Editing a nanobody against the toxin RelE

The target is the addiction module toxin RelE from an unclassified Candidatus Micrarchaeota, possibly a single domain of it.

Target sequence: MSVKVKLVNEARDEYERLREETKLQTARGIGNSDEIRLPSSINRKAELLKSNPAYGDKIPRKLWPKELAAKYALTNLWRVELTNFWRMLYILKGDEVELLCFVLVISDHRRYDKLFGYKRR

Starting nanobody, numbered sequentially along the chain rather than by an antibody scheme: QVQLVESGGGLVQAGGSLRLSCAASRSDSGNRPDGWYRQAPGKQRELVADISARGRIIYADSVKGRFTIARDNAKNTAYLQMNSLKPEDTAVYYCNARNPEEALDELWGQGTQVTVSS

A model of the two together, with the target as the first chain:
């Protein structure tokens, strides 16, 4: 079975934003920000998902954000943690020959809580 | 199969100029050369210049004002114009390309030697 990991839409844009920010900081000699390790954390978790797509936590259907569920026509939803309390949300699609792991959201904990409707910030 | 082809390296006297080029072997491959890195003997690879996915240009402080990165999208080629070269710019220069649709996949060139004599 082949597993491929793809960042789509807003998740791809967030990854590109994090890469740009990390490069800006390192170009200025800043090496200790909390965000500077996020691109490598994302890459490491993507590699883990290629070998074990069920590595993350499966999110029960009753907890799925309604807007996300409608936008992507969800049939499952998974979460994996990144460094600094960031999270990736992904969906698995495919069969026994090829499985696609689509990363839909890359988010810090505040935006994650807002997405799931948690009232405290 | 996509390969990055780097050219333009060589030996130059301090104060001189070189222009590096990096092209993907297929212009329709989706891989876009957008960054330059360098590695001197005994040191870790470091960023020299990058064009981000959003088009922002980033330079290491050590090369600002002397180096210019550019892209020719029609040729799917990135360039690094290096002026006012110093002996400390001596390194192997590597091109980096990424596919916007496959953001996690990176492609690296084999490197081209730049040697700046004093």

All the structures and binding outcomes here are computed, and none has been measured.

The first variant puts tryptophan in place of the binder's Ile58, and the binding prediction is a large loss. The isoleucine, in CDR2, rests against Lys23 and Leu24 on a target helix. With tryptophan, the nanobody cannot be placed reliably on the target. Perhaps the indole is too bulky for a spot that suits a compact aliphatic side chain. The starting design remains the running best.

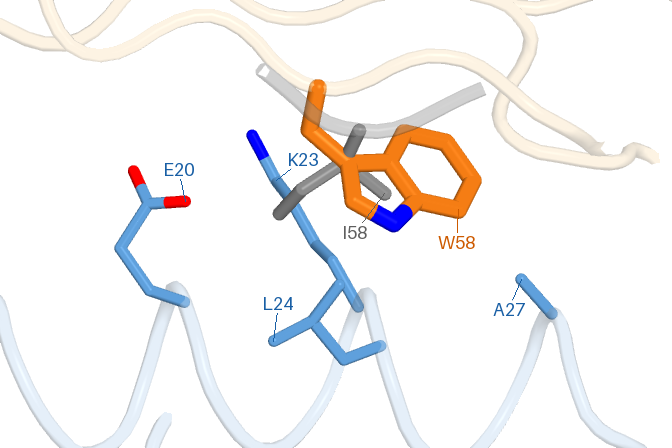
Tryptophan in place of Ile58 near the target's Glu20, Lys23, Leu24 and Ala27, with the old side chain gray, the new one orange and target residues blue. Here and below, any dashes link polar atoms that lie close in one sampled model; the text goes by what most predictions agree on, which may be fewer bonds.

With tyrosine in place of Glu101 in CDR3, the prediction is for worse binding. The glutamate only grazes the target's Arg12, whereas tyrosine lies against it and makes a main-chain hydrogen bond with the target's Leu7. But the binder's Ala103 trades Tyr15 for Leu7, and its Leu104 leaves Val5 and Leu7 for Asn43 and Ala46. This reshuffling of the loop may cost more than the new contacts return.

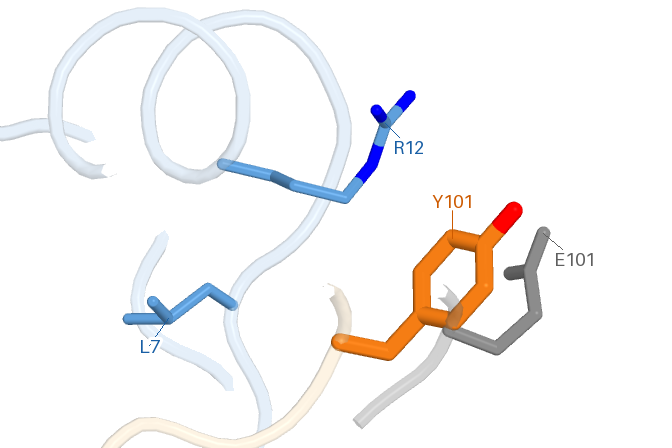
Tyrosine in place of Glu101, with the target's Leu7 and Arg12.

With asparagine in place of Ala53 and arginine in place of Asn96, the binder's modelled hold is weaker. Position 53, in CDR2, loses its contact with the target's Glu16. Position 96, in CDR3, formerly just brushing the target's Arg19, now brings a positive charge close to both Arg19 and Lys23. The binder's Arg56 also takes over from Arg54 in pairing with the target's Glu20. Repulsion is plausible, but this variant cannot separate the two edits.

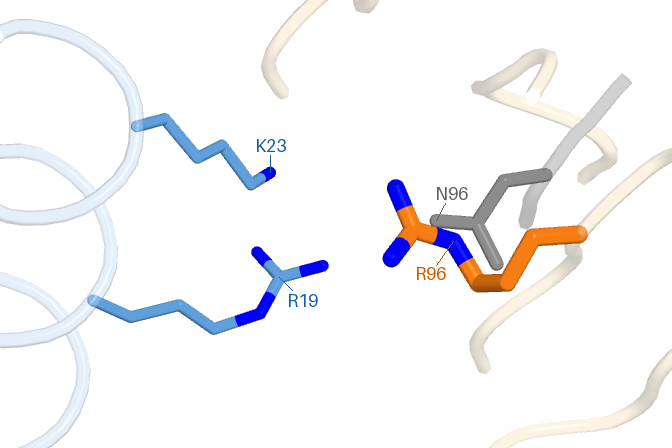
Arginine in place of Asn96, with the target's Arg19 and Lys23.

Alanine in place of Ser52 leaves predicted binding about level with the running best. This CDR2 serine both touches and hydrogen-bonds to the target's Glu20. Alanine keeps the touch without the bond, while the binder's Arg56 gains a salt bridge to the same glutamate. The hydroxyl seems dispensable, perhaps because Glu20 has other partners. The edit is not kept.

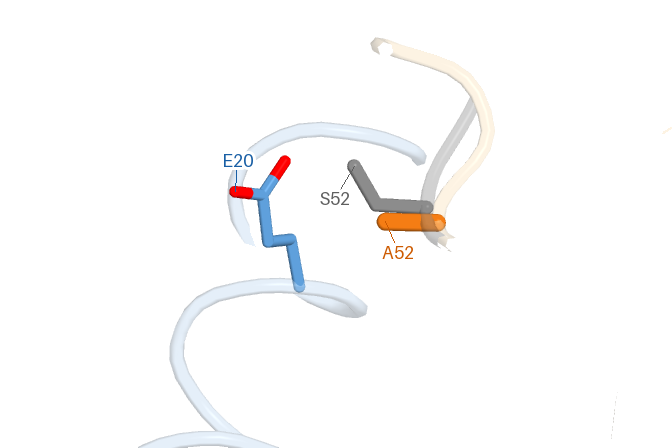
Alanine in place of Ser52, with the target's Glu20.

With aspartate in place of Ala103, the computed grip neither tightens nor loosens appreciably. The CDR3 alanine sits against the target's Arg12 and Tyr15, while aspartate only skims Val5, Lys6, Leu7 and Tyr15. The binder's Glu102 switches its salt bridge from the target's Lys6 to Lys50, and its Leu104 lets go of Val5. The loop appears to absorb the charge by shifting, to no net benefit, so alanine stays.

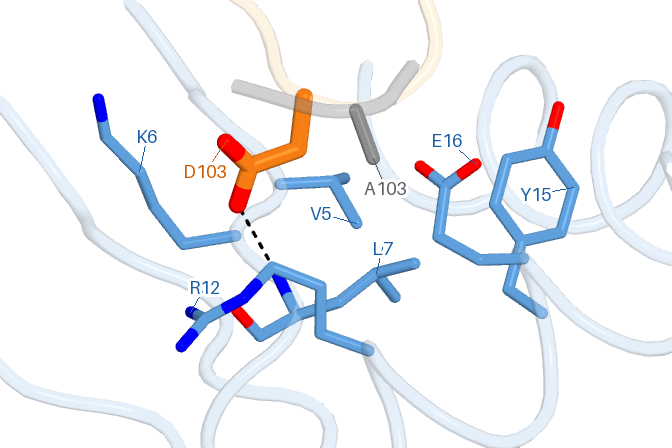
Aspartate in place of Ala103, with the target's Val5, Lys6, Leu7, Arg12, Tyr15 and Glu16.

For glycine in place of Arg56, the prediction is a heavy loss of binding. The CDR2 arginine lies against the target's Leu24, and without it no dependable docking emerges. Glycine removes the long side chain and makes the backbone more flexible, either of which could matter.

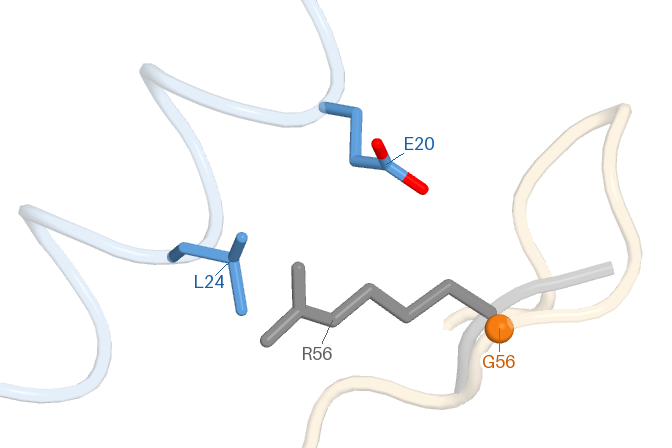
Glycine in place of Arg56, laid onto the earlier design's pose, with the target's Glu20 and Leu24.

Glutamine in place of Ile58, phenylalanine in place of Tyr59 and arginine in place of Glu102 together give far worse predicted binding. Beforehand, the binder's Ile58 covers the target's Lys23 and Leu24, its Tyr59 grazes Ala27, and its Glu102 pairs with Lys6. The variant's position on the target is uncertain. Making a greasy contact polar and reversing a paired charge could both hurt, but neither can be singled out.

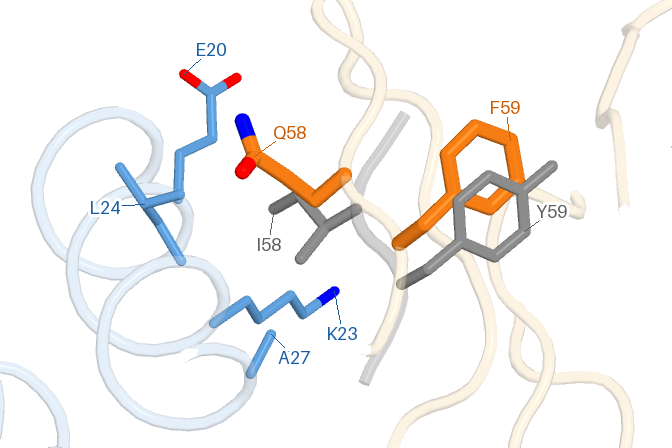
Glutamine in place of Ile58 and phenylalanine in place of Tyr59, with the target's Glu20, Lys23, Leu24 and Ala27.

With asparagine in place of Ala53, this time alone, the expected hold is weaker. Alanine sits snugly against the target's Glu16, but asparagine hardly reaches it. The binder's Ser52 also loses its close fit against the target's Glu20, although Arg56 gains a salt bridge there. A small side chain seems to seat CDR2 better, and this edit could account for some of the earlier double variant's loss.

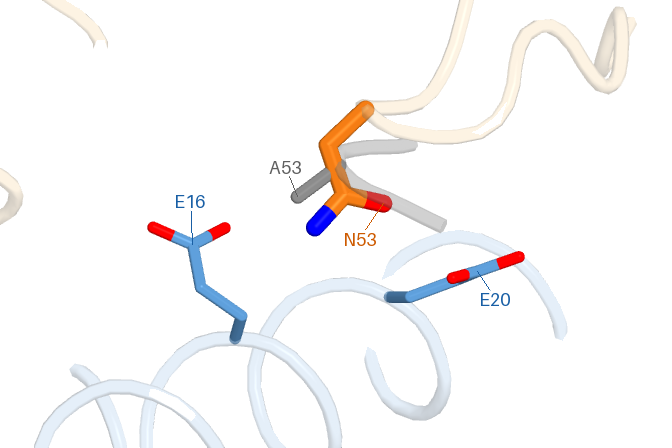
Asparagine in place of Ala53, with the target's Glu16 and Glu20.

Threonine in place of Arg56 makes predicted binding deteriorate sharply. Where arginine leans on the target's Leu24, threonine leaves the complex without a trustworthy arrangement. Since threonine fares as poorly as glycine, extra flexibility is unlikely to be the whole explanation. Arginine's reach, or its charge near the target's Glu20, probably matters.

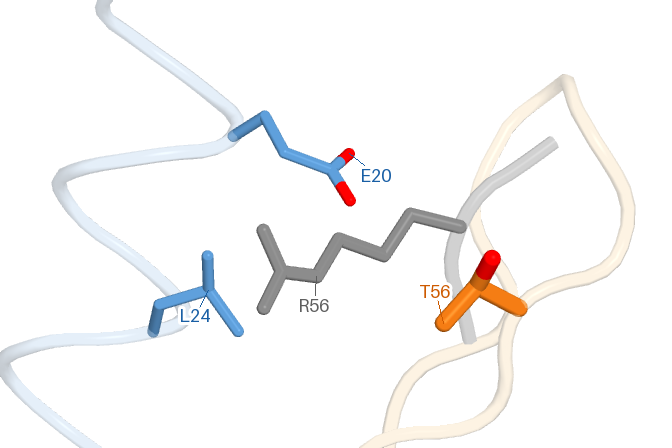
Threonine in place of Arg56, with the target's Glu20 and Leu24.

With glycine in place of Asp50, the modelled grip loosens. The CDR2 aspartate lies against the target's Lys23 and forms a salt bridge with it, while glycine makes no lasting contact. The binder's Ser52 also loses its hydrogen bond to Glu20, and its Ala53 comes away from Glu16. The aspartate may therefore help align this whole stretch along the target helix.

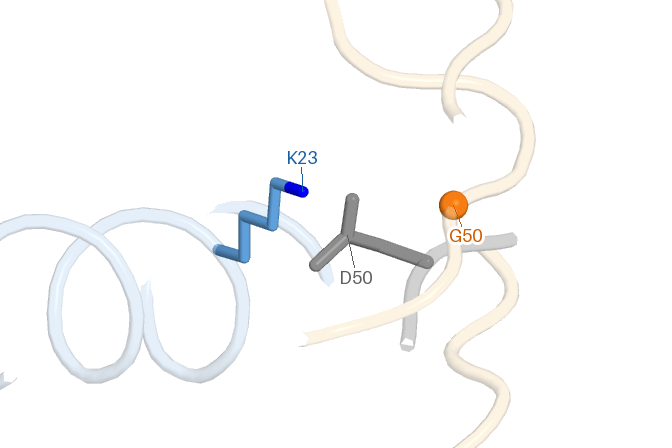
Glycine in place of Asp50, with the target's Lys23.

The binding prediction for phenylalanine in place of Arg98 is a loss. This CDR3 arginine forms a salt bridge with the target's Glu16 while lying against the like-charged Arg19. Phenylalanine spreads over Tyr15, Glu16 and Arg19, removing the repulsion but also the bridge. The binder's Ala53 loses Glu16 too, and its framework Asp61 loses a main-chain bond to the target's Ala27. The ring apparently does not repay the missing polar link.

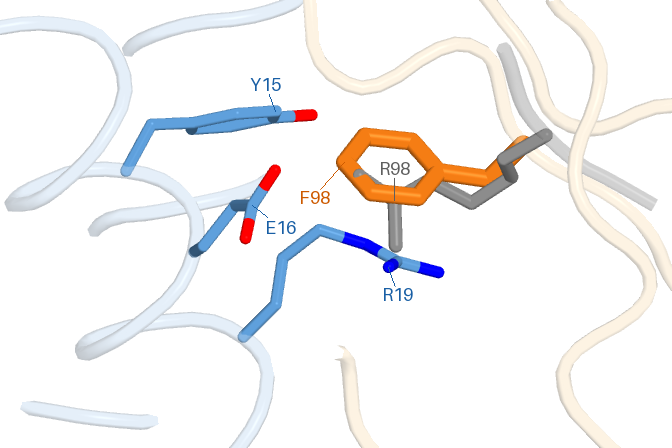
Phenylalanine in place of Arg98, with the target's Tyr15, Glu16 and Arg19.

With arginine in place of Asp50 and tyrosine in place of Arg54, the prediction is much worse. The original CDR2 residues form salt bridges with the target's Lys23 and Glu20, respectively, and the variant finds no convincing binding mode. One edit sets a positive charge where it would face lysine, and the other takes one away from glutamate. Their separate costs are unknown.

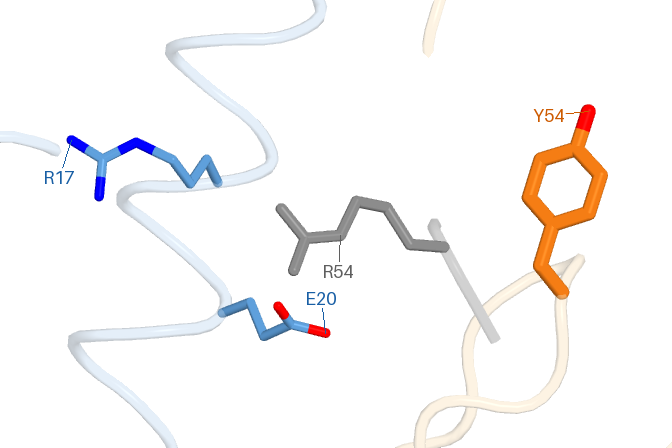
Tyrosine in place of Arg54, laid onto the earlier design's pose, with the target's Arg17 and Glu20.

With tyrosine in place of Arg98, valine in place of Glu101 and threonine in place of Leu104, the predicted hold is stronger. Tyrosine covers the target's Tyr15, Glu16 and Arg19 and replaces the salt bridge to Glu16 with a hydrogen bond. Valine, where glutamate scarcely met Arg12, touches the target's Lys6 and bonds backbone to backbone with Leu7. Threonine gives up leucine's contacts with Val5, Leu7 and Tyr15 for glancing ones, while the binder's Ala103 gains Leu7. Tyrosine plausibly combines a ring's surface with a polar link, though the credit belongs to the set. All three edits enter the new running best.

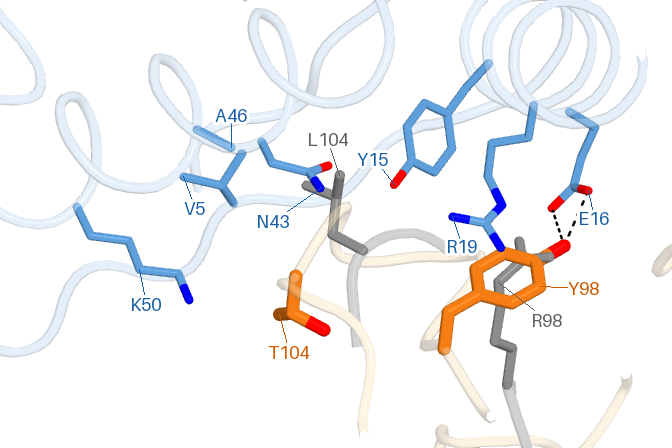
Tyrosine in place of Arg98 and threonine in place of Leu104, with the target's Val5, Tyr15, Glu16, Arg19, Asn43, Ala46 and Lys50.

Serine in place of Asp34 improves computed binding over the running best. Both versions of this CDR1 residue only brush the target's Arg19, and the one new contact is between the binder's Ile58 and the target's Glu20. The contacts do not really explain the gain. Serine is carried forward.

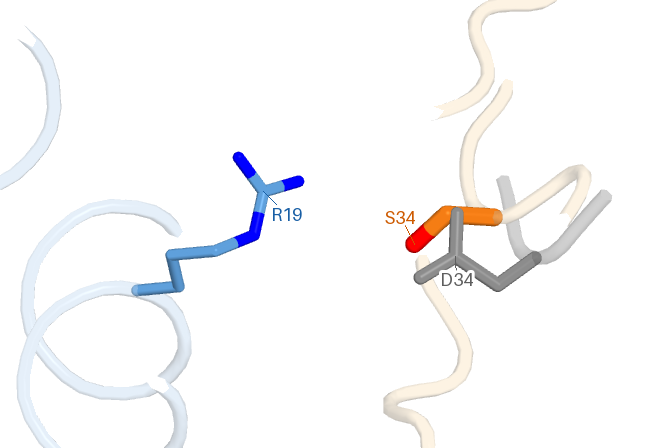
Serine in place of Asp34, with the target's Arg19.

With lysine in place of Ser52, the modelled grip loosens greatly. Lysine still touches the target's Glu20, but makes neither serine's hydrogen bond nor a salt bridge. The binder's Arg54 loses both Glu16 and Glu20, and its framework Tyr37 loses a hydrogen bond to Lys23. New contacts elsewhere, including a salt bridge from the binder's Asp50 to Lys23, do not compensate. Since alanine is tolerated here, the likely trouble is a long cation crowding out Arg54.

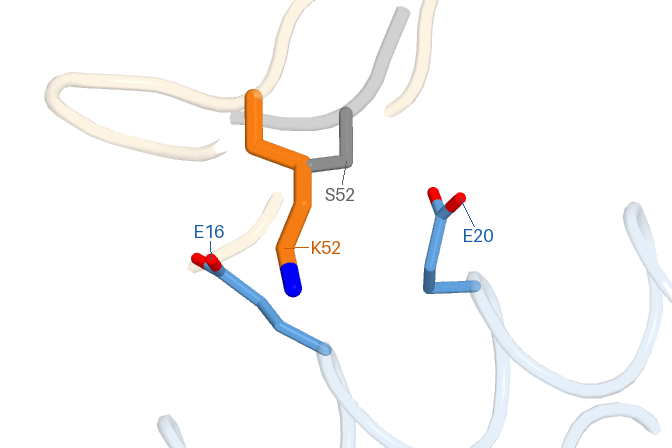
Lysine in place of Ser52, with the target's Glu16 and Glu20.

For arginine in place of Ser34, asparagine in place of Tyr98 and isoleucine in place of Pro100, the prediction is a large loss. In the running best, the tyrosine is bedded on the target's Tyr15, Glu16 and Arg19, while the serine and proline touch the target only lightly. The variant cannot be docked with any assurance. A positive charge near Arg19, the missing ring and a less rigid CDR3 are all possible causes.

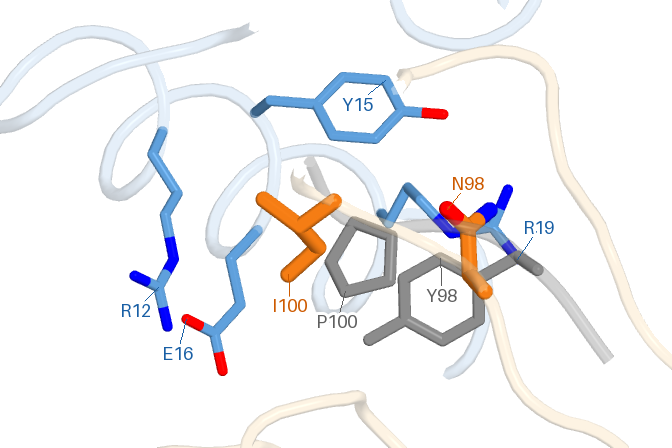
Isoleucine in place of Pro100 and asparagine in place of Tyr98, with the target's Arg12, Tyr15, Glu16 and Arg19.

Leucine in place of Ala103 gives better predicted binding. Alanine reaches only the target's Leu7 and Tyr15. Leucine keeps these and adds Val5, Ile42 and Ala46, while its backbone hydrogen-bonds to Lys50 and to the main chain of Val5. It appears to fill a hydrophobic hollow between the target's strand and helices that neither alanine nor aspartate can exploit. This variant becomes the running best.

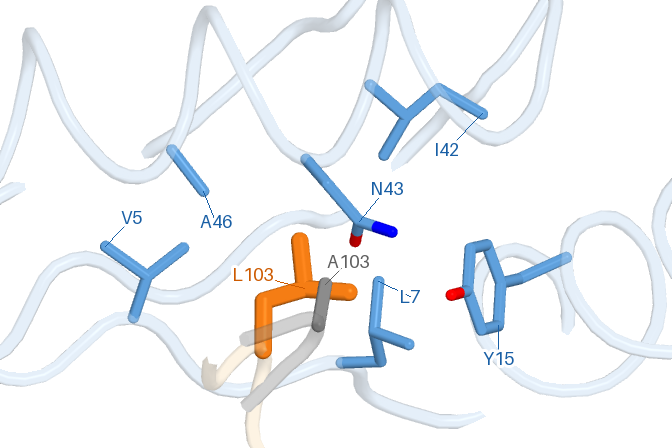
Leucine in place of Ala103, with the target's Val5, Leu7, Tyr15, Ile42, Asn43 and Ala46.

With phenylalanine in place of Tyr98, the binder's expected hold is weaker. The ring stays against the target's Arg19, but both the hydrogen bond and the close contact with Glu16 disappear. The binder's Asp50 also shifts its salt bridge from Arg19 to Lys23. Only a hydroxyl has been removed, so this is good evidence that a polar link to Glu16 matters, as the earlier loss with phenylalanine suggests. Tyrosine stays.

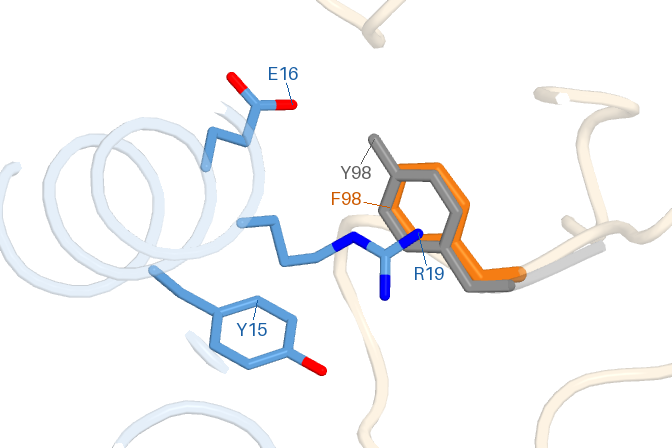
Phenylalanine in place of Tyr98, with the target's Tyr15, Glu16 and Arg19.

With aspartate in place of Gly30 and proline in place of Asp105, predicted binding improves. Position 30, in CDR1, makes no consistent target contact either way. In CDR3, Asp105 sits near the target's like-charged Glu47, whereas proline merely skirts Glu47 and Lys50. The binder's Asp50 loses its salt bridge to Arg19. Relieved repulsion and a stiffer loop are reasonable guesses, though neither edit is tested alone. Both are kept.

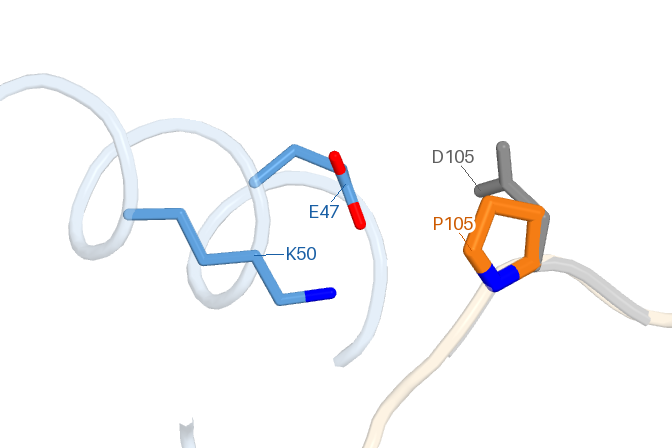
Proline in place of Asp105, with the target's Glu47 and Lys50.

That variant is the best overall, predicted to bind far better than the start, with a confidently modelled interface. It carries Asp30, Ser34, Tyr98, Val101, Leu103, Thr104 and Pro105.

Final sequence: QVQLVESGGGLVQAGGSLRLSCAASRSDSDNRPSGWYRQAPGKQRELVADISARGRIIYADSVKGRFTIARDNAKNTAYLQMNSLKPEDTAVYYCNAYNPVELTPELWGQGTQVTVSS

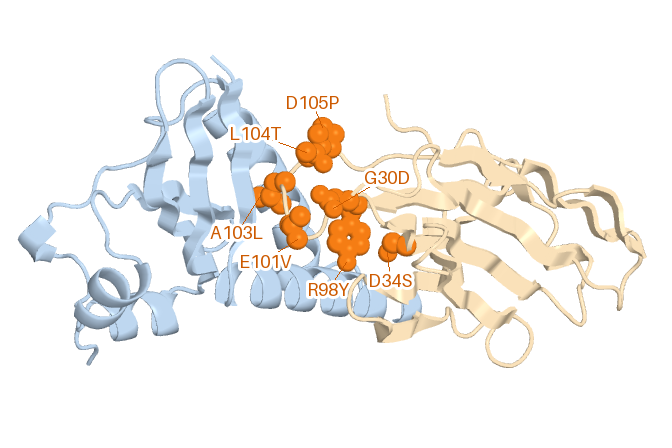
The whole final complex, with the target pale blue, the binder pale orange and the side chains that differ from the start as orange spheres.

The predictions favor a binder that holds two neighboring surfaces of RelE. Along the target helix from Glu16 to Ala27, they favor the original CDR2: aspartate at 50 beside Lys23, small residues at 52 and 53, arginines at 54 and 56 by Glu20, and a compact hydrophobe at 58 over Lys23 and Leu24. The binder's framework Tyr37 and Leu47 also hold Lys23, though neither is varied here.

In CDR3, they favor tyrosine at 98, its ring across the target's Tyr15 and Arg19 and its hydroxyl bonded to Glu16, and leucine at 103, nestled among the target's Val5, Leu7, Tyr15, Ile42 and Ala46. The backbones of the binder's Val101 and Leu103 pair with the target strand, and its Glu106 forms a salt bridge with Arg19. Serine at 34 is preferred to aspartate for unclear reasons.

The predictions disfavor tryptophan at binder position 58, tyrosine at 101, lysine at 52, asparagine at 53, glycine at 50, short side chains at 56 and phenylalanine at 98. More tentatively, since those edits come only in combinations, they argue against positive charge facing the target's Arg19 and Lys23, and negative charge beside its Glu47.